Researcher: The target is a DUF3298 domain-containing protein.

Target sequence: MLQNRVDPLGSIITTPARGAWMGNRGLIHDDHRHIERPFRLKAWLICLLQFKDRHREVMTPRRYTELFFLDEATAFSAGHRPCFECRRPDYERFKACWMAGNPGYGFDARTSIASIDAVLHAERIDKRGFKVLHTEPLASLPDGTFILFHEQPFLLSGGRLFPWSPFGYGEAVGLPSVFEVIVLTPASTVNAFRAGYVPQTAPLATWPPTV

Starting binder: MKEIEEVAEELKKAIKKYGKENGDPKTAEAIVKALENPQLYDYAVVKIKKMKGLSPLMRKILRRFRSLLRKENQ

Modelled complex:
């Protein structure tokens, strides 16, 4: 069982759980399929599981390391963003929402994605390899945001918190009476969600739908 | 000074000692910095729980800290 699943803190874990997305951070494993570094590239991607009939054994030596995510919201929380190659429409929507949500950088439609990747990199992992965090008022956060509360990652959706696991979300709880919370989703990505990007999530226990 | 802040100071001292003794002062410094901000206490706990070779004393301090943290969030 390989160490190739990612949690909302961006940690790469070993679990039999399956996810809806793949991605990578470049080549980060050794010739024995052991993770030896947290990343190699600043382009951290969210990709389709299948693209152009590509078939190969995962974590093949000297090729990029395939990472897997429960859902898109998890991948965003870890600091990834949509792949240009296999997810062109979502990539363009994310870039547009990111720029609209983060106007202070002075970026526009001609700005290279590498500039956005550099901002995301500063917001997701520090020089010691630790998750970079921020705090925000809970009431200000958009749906799709991950917070850290009571030592657990929770997805915020529809005015409720859903505890994350690699196998899916647990039973929702109500919002706590705290003013500010630790936010796992990178700050500029939170702003992209505020500007209209809706990340895909694994099933939530919201049947029947709420208004 | 609240009791949780007193226990946080005990925890910071233990973490600094651990970092020196295990040759990882940078990891210890990052955790100590998180423990200086009550807003980051939950994150600090997550990081400490992942450390290898915690002493019985450190585990006792951590349990007391976690207990107080849960009371504050009630």
């Amino acid at each position: 069982m390989l160490q190739n699943r990612v949690d909302p803190l961006g940690s790469i874990i070993t679990t039999p759980a399956r996810g809806a997305w793949m991605g990578n951070r470049g080549l980060i494993h050794d010739d024995h399929r052991h993770i030896e570094r947290p990343f190699r590239l600043k382009a951290w991607l969210i990709c389709l599981l299948q693209f152009k009939d590509r078939h190969r054994e995962v974590m093949t030596p000297r090729r990029y390391t395939e990472l897997f995510f429960l859902d898109e919201a998890t991948a965003f929380s870890a600091g990834h963003r949509p792949c240009f190659e296999c997810r062109r429409p979502d990539y363009e929507r994310f870039k547009a929402c990111w720029m609209a949500g983060n106007p202070g950088y002075g970026f526009d439609a001609r700005t290279s994605i590498a500039s956005i990747d550099a901002v995301l990199h500063a917001e997701r992992i520090d020089k010691r390899g630790f998750k970079v965090l921020h705090t925000e008022p809970l009431a200000s956060l958009p749906d799709g945001t991950f917070i850290l509360f009571h030592e657990q990652p929770f997805l915020l959706s529809g005015g409720r918190l859903f505890p994350w696991s690699p196998f899916g979300y647990g039973e929702a709880v109500g919002l706590p009476s705290v003013f500010e919370v630790i936010v796992l989703t990178p700050a500029s990505t939170v702003n992209a969600f505020r500007a209209g990007y809706v990340p895909q999530t694994a099933p939530l226990a919201t049947w029947p739908p709420t208004v | 000074m609240k009791e949780i802040e007193e226990v946080a100071e005990e925890l910071k001292k233990a973490i600094k000692k651990y970092g020196k003794e295990n040759g990882d002062p940078k990891t210890a410094e990052a955790i100590v910095k998180a423990l200086e901000n009550p807003q980051l206490y939950d994150y600090a706990v997550v990081k400490i729980k992942k450390m290898k070779g915690l002493s019985p004393l450190m585990r006792k301090i951590l349990r007391r800290f976690r207990s107080l943290l849960r009371k504050e969030n009630q």

Modeller: Every structure and outcome here is a computed prediction about the interface, and none is a laboratory measurement.

Researcher: In the first trial, does the binder substitution K26->I gain or lose affinity relative to the reference, meaning the best design so far?

Modeller: It is predicted to lose affinity. K26, in the binder's second helix, only grazes target R128, yet with isoleucine there is no reliable bound arrangement. So faint a contact hardly explains the loss. The starting binder remains the reference.

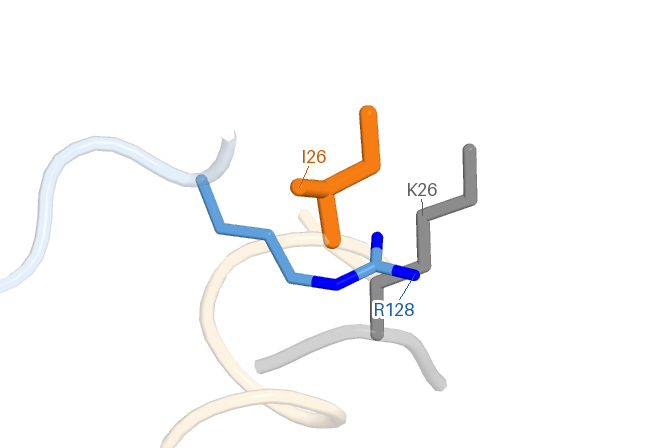
Binder K26->I near target R128, with the old side chain gray, the new one orange and target residues blue. These views use one predicted model apiece and draw its polar contacts as dashes; the text follows the consensus of the predictions, so the two can differ.

Researcher: If the binder carried D42->S, would binding get stronger?

Modeller: No, it is expected to weaken. D42, in the third helix, hydrogen bonds to the backbone of target H150 and E151 and rests against H150. With serine, the binder's placement becomes uncertain. The shorter, neutral side chain may be a poor substitute for a carboxylate there.

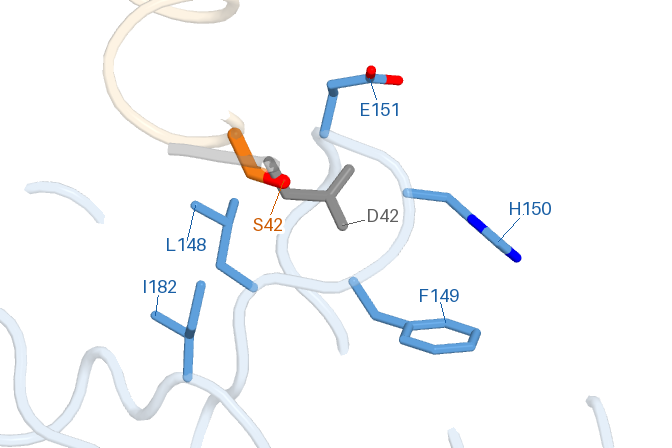
D42->S beside target L148, F149, H150, E151 and I182.

Researcher: What happens when the binder carries D42->P?

Modeller: Predicted binding deteriorates, again without a dependable fit. Proline's side chain cannot hydrogen bond to the target's backbone, and its ring might also disturb the binder's helix.

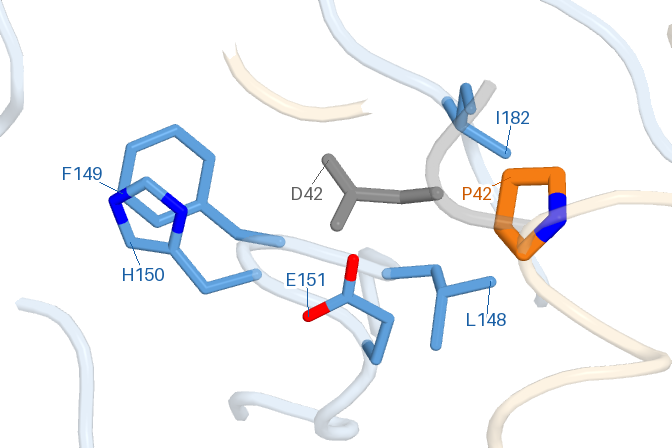
D42->P with target L148, F149, H150, E151 and I182 around it.

Researcher: What's the verdict on N73->F?

Modeller: Neutral, with modelled binding about unchanged. N73, at the end of the fourth helix, lies against target H150, whereas phenylalanine only brushes it. Binder R70 stops leaning on H150, while binder Q39 settles against target T135. These shifts may offset each other, and the substitution is not kept.

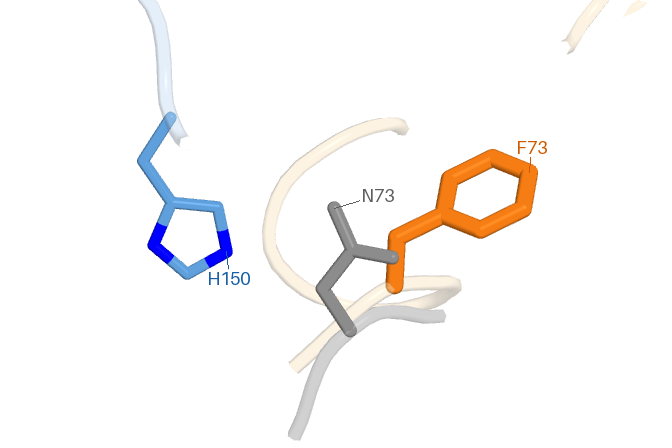
N73->F next to target H150.

Researcher: Is binding enhanced by Q39->Y?

Modeller: No, the prediction is that it is diminished. Q39 sits in the loop before the third helix, lightly touching target T135, E180 and I182. Tyrosine leaves the complex poorly defined, perhaps because its large, rigid ring is hard to accommodate.

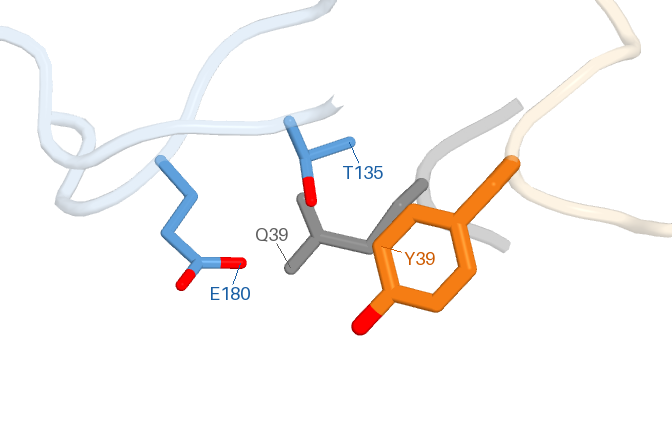
Q39->Y near target T135 and E180.

Researcher: After Q39->L, how well does the binder bind?

Modeller: Better than before, by prediction. Leucine nestles against target T135, which glutamine only skims. A medium-sized nonpolar side chain plausibly suits threonine's methyl group without the bulk of tyrosine. This variant becomes the reference.

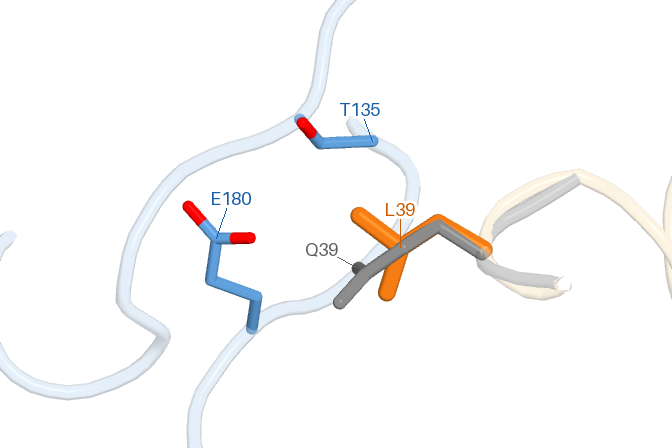
Q39->L near target T135 and E180.

Researcher: Does D42->L gain or lose affinity against that reference?

Modeller: It loses a great deal of predicted affinity. Here D42 contacts target L148 and H150 and still hydrogen bonds to the backbone of H150 and E151. Leucine yields no convincing complex. It is roughly aspartate's shape but nonpolar, which suggests that filling the space is not enough.

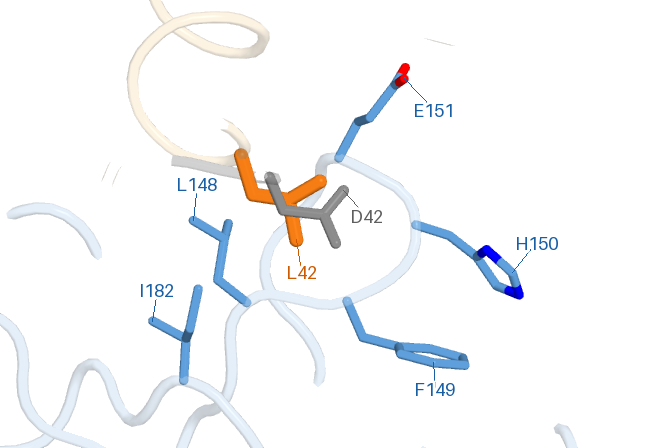
D42->L among target L148, F149, H150, E151 and I182.

Researcher: Would A30->H make binding stronger?

Modeller: Yes, it is computed to get much stronger. In the second helix, both the alanine and the histidine lie against target F130, but the imidazole ring may offer that aromatic side chain a broader surface. That is an inference, since no new partner appears. Binder T27 and K47 actually lose contact with F130, and binder R70 loses its salt bridge to target E151. The reference now carries both L39 and H30.

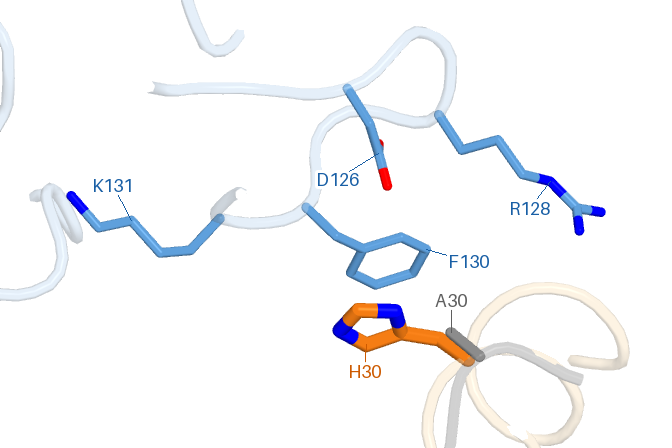
A30->H with target D126, R128, F130 and K131.

Researcher: What happens with D42->S on this background?

Modeller: Modelled binding deteriorates sharply. Serine keeps a hydrogen bond to the backbone of target E151, but lacks aspartate's bond to the H150 backbone and its close fit against H150. Engaging only part of this target loop seems insufficient.

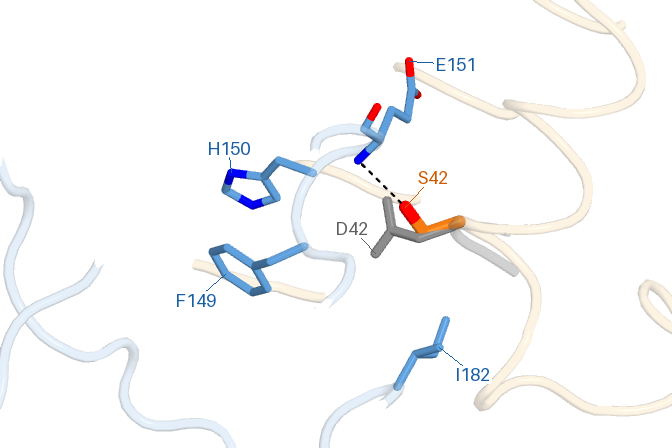
D42->S beside target F149, H150, E151 and I182.

Researcher: And the verdict on R59->Q?

Modeller: Neutral: expected binding is about the same. Neither side chain makes lasting contact with the target from this spot in the fourth helix, so the lost charge probably matters little. The reference keeps R59.

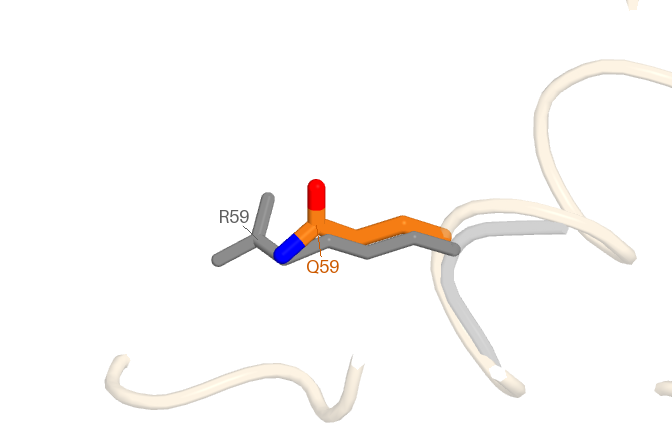
R59->Q, with no target residue close enough to be drawn.

Researcher: Does K26->I enhance binding in the current reference?

Modeller: No, predicted binding is greatly diminished. K26 now lies against target R128, and with isoleucine the binder has no well-defined position on the target. Lysine's long, flexible chain may fit alongside the arginine in a way that a short, branched one cannot.

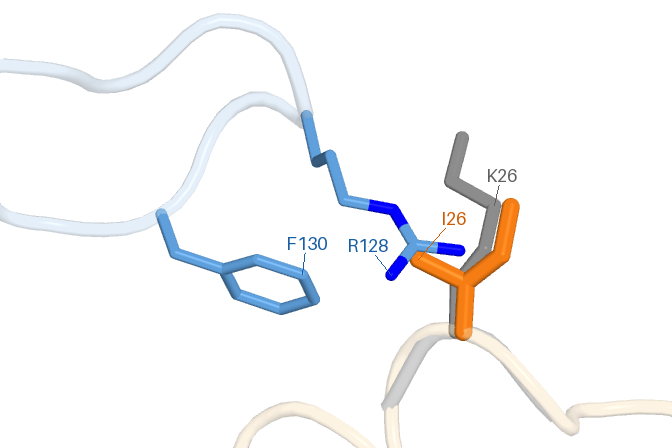
K26->I near target R128 and F130, with the variant laid onto the earlier design's pose.

Researcher: How well does it bind after R66->F?

Modeller: Far less well, according to the prediction. R66, in the fourth helix, forms a salt bridge with target E151. Phenylalanine touches E151 but cannot pair with its charge. Binder D42 also loses its contact with target H150 and its hydrogen bond to the E151 backbone, so the salt bridge may help hold the neighbouring interactions in place.

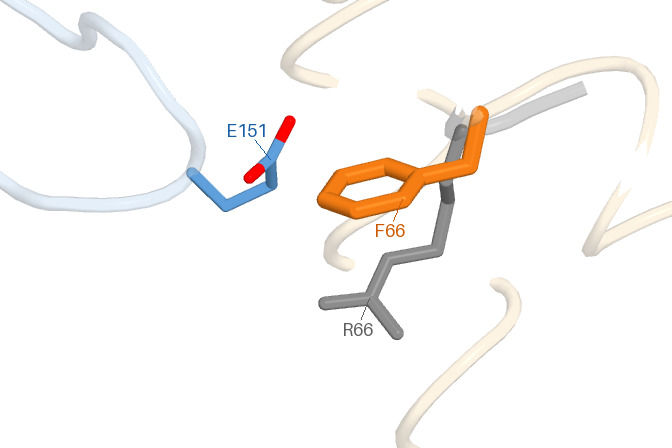
R66->F next to target E151.

Researcher: Does V45->I gain or lose affinity?

Modeller: Neither, to any clear degree, in the prediction. Both side chains rest on target E151 from the third helix, and binder D42 picks up a contact with target F149. The extra carbon appears tolerated without adding much, so V45 stays.

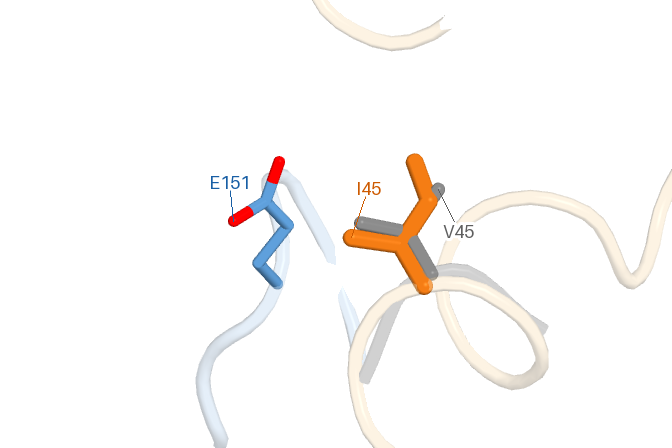
V45->I next to target E151.

Researcher: If the binder carried D42->N, would it bind more tightly?

Modeller: No, it is expected to bind much more weakly, with no trustworthy bound structure. Asparagine is nearly the same shape as aspartate and removes a negative charge close to target E151, which might seem helpful. But it replaces an oxygen that accepts hydrogen bonds with a group that donates them. The backbone of target H150 and E151 may need the full carboxylate.

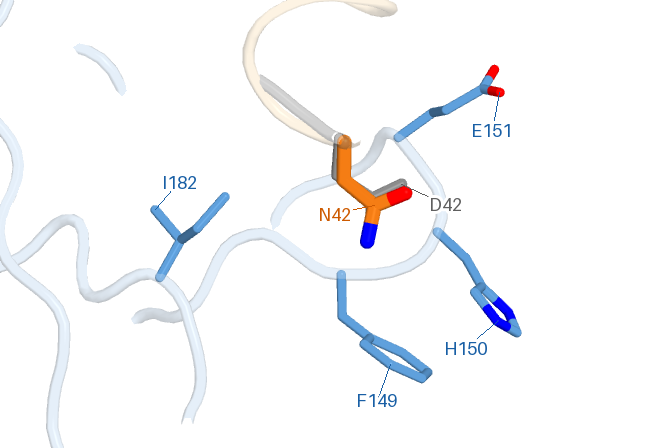
D42->N by target F149, H150, E151 and I182, with the variant laid onto the earlier design's pose.

Researcher: What happens with D42->Y?

Modeller: Computed binding deteriorates badly, and the binder finds no definite placement. Tyrosine's hydroxyl sits at the far end of a bulky ring, probably out of position for the bonds aspartate makes to the target's backbone. As with the other replacements here, the missing carboxylate is a likely cause.

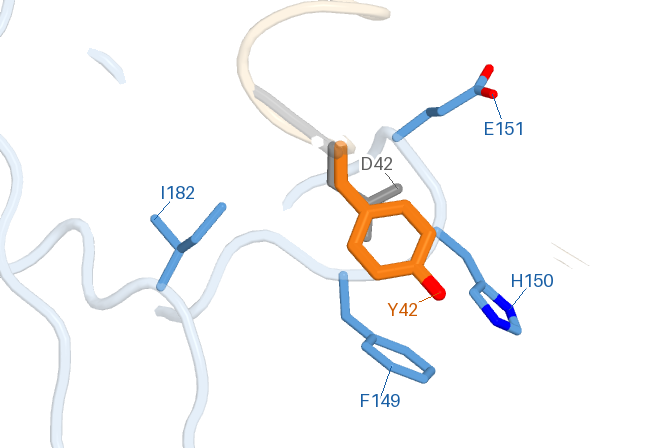
D42->Y by target F149, H150, E151 and I182, with the variant laid onto the earlier design's pose.

Researcher: What's the verdict on Y43->F?

Modeller: Strongly unfavourable, with much weaker predicted binding. Y43, in the third helix, sits against target L9, L133 and L148. Phenylalanine removes only the hydroxyl, yet no credible complex emerges, and those nonpolar contacts don't explain why. In the starting design Y43 hydrogen bonds to the backbone of target K131, which hints at a polar role, although that bond is not evident in the reference.

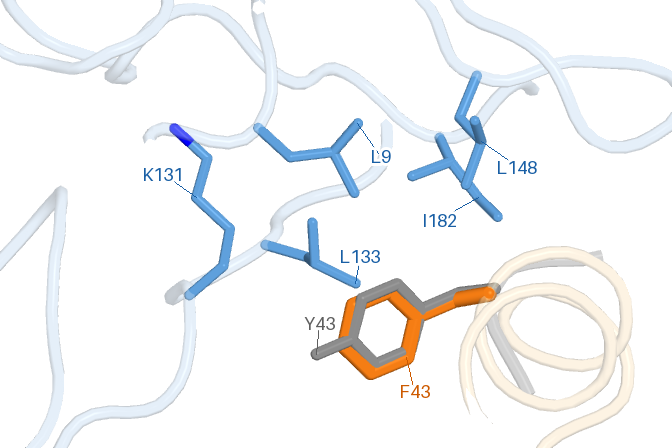
Y43->F among target L9, K131, L133, L148 and I182, with the variant laid onto the earlier design's pose.

Researcher: Which design is best overall?

Modeller: The one carrying Q39->L and A30->H. It is predicted to bind far better than the starting binder, and its interface is modelled with confidence.

Final binder: MKEIEEVAEELKKAIKKYGKENGDPKTAEHIVKALENPLLYDYAVVKIKKMKGLSPLMRKILRRFRSLLRKENQ

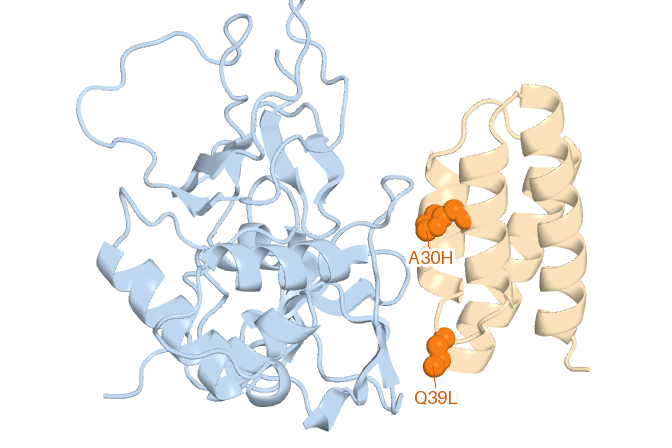
The whole final complex, with the target pale blue, the binder pale orange and the side chains that differ from the start as orange spheres.

Researcher: What does this target want from a binder?

Modeller: At the target's H150 and E151 loop, the predictions favor aspartate at binder position 42, hydrogen bonding to the backbone despite the like charge nearby. They also favor positive charge facing the E151 side chain, supplied by binder R66 and K49, though only R66 is tested. Binder V45 and V46 add nonpolar contact there.

For the target's leucine patch of L9, L133 and L148, they favor tyrosine at binder position 43, hydroxyl included. Leucine suits binder position 39, against target T135 and E180, while the untested binder L40 covers target I182. At the target's other contact loop, they favor binder H30 against F130 and binder K26 alongside R128, which also forms a salt bridge with binder E29.

The predictions argue against serine, proline, leucine, asparagine or tyrosine at binder position 42, phenylalanine at 43 or 66, isoleucine at 26 and tyrosine at 39. The substitutions tried at 45, 59 and 73 make little predicted difference. Above all, a replacement that looks conservative should not be assumed safe at 42 or 43, where the exact polar group appears to matter.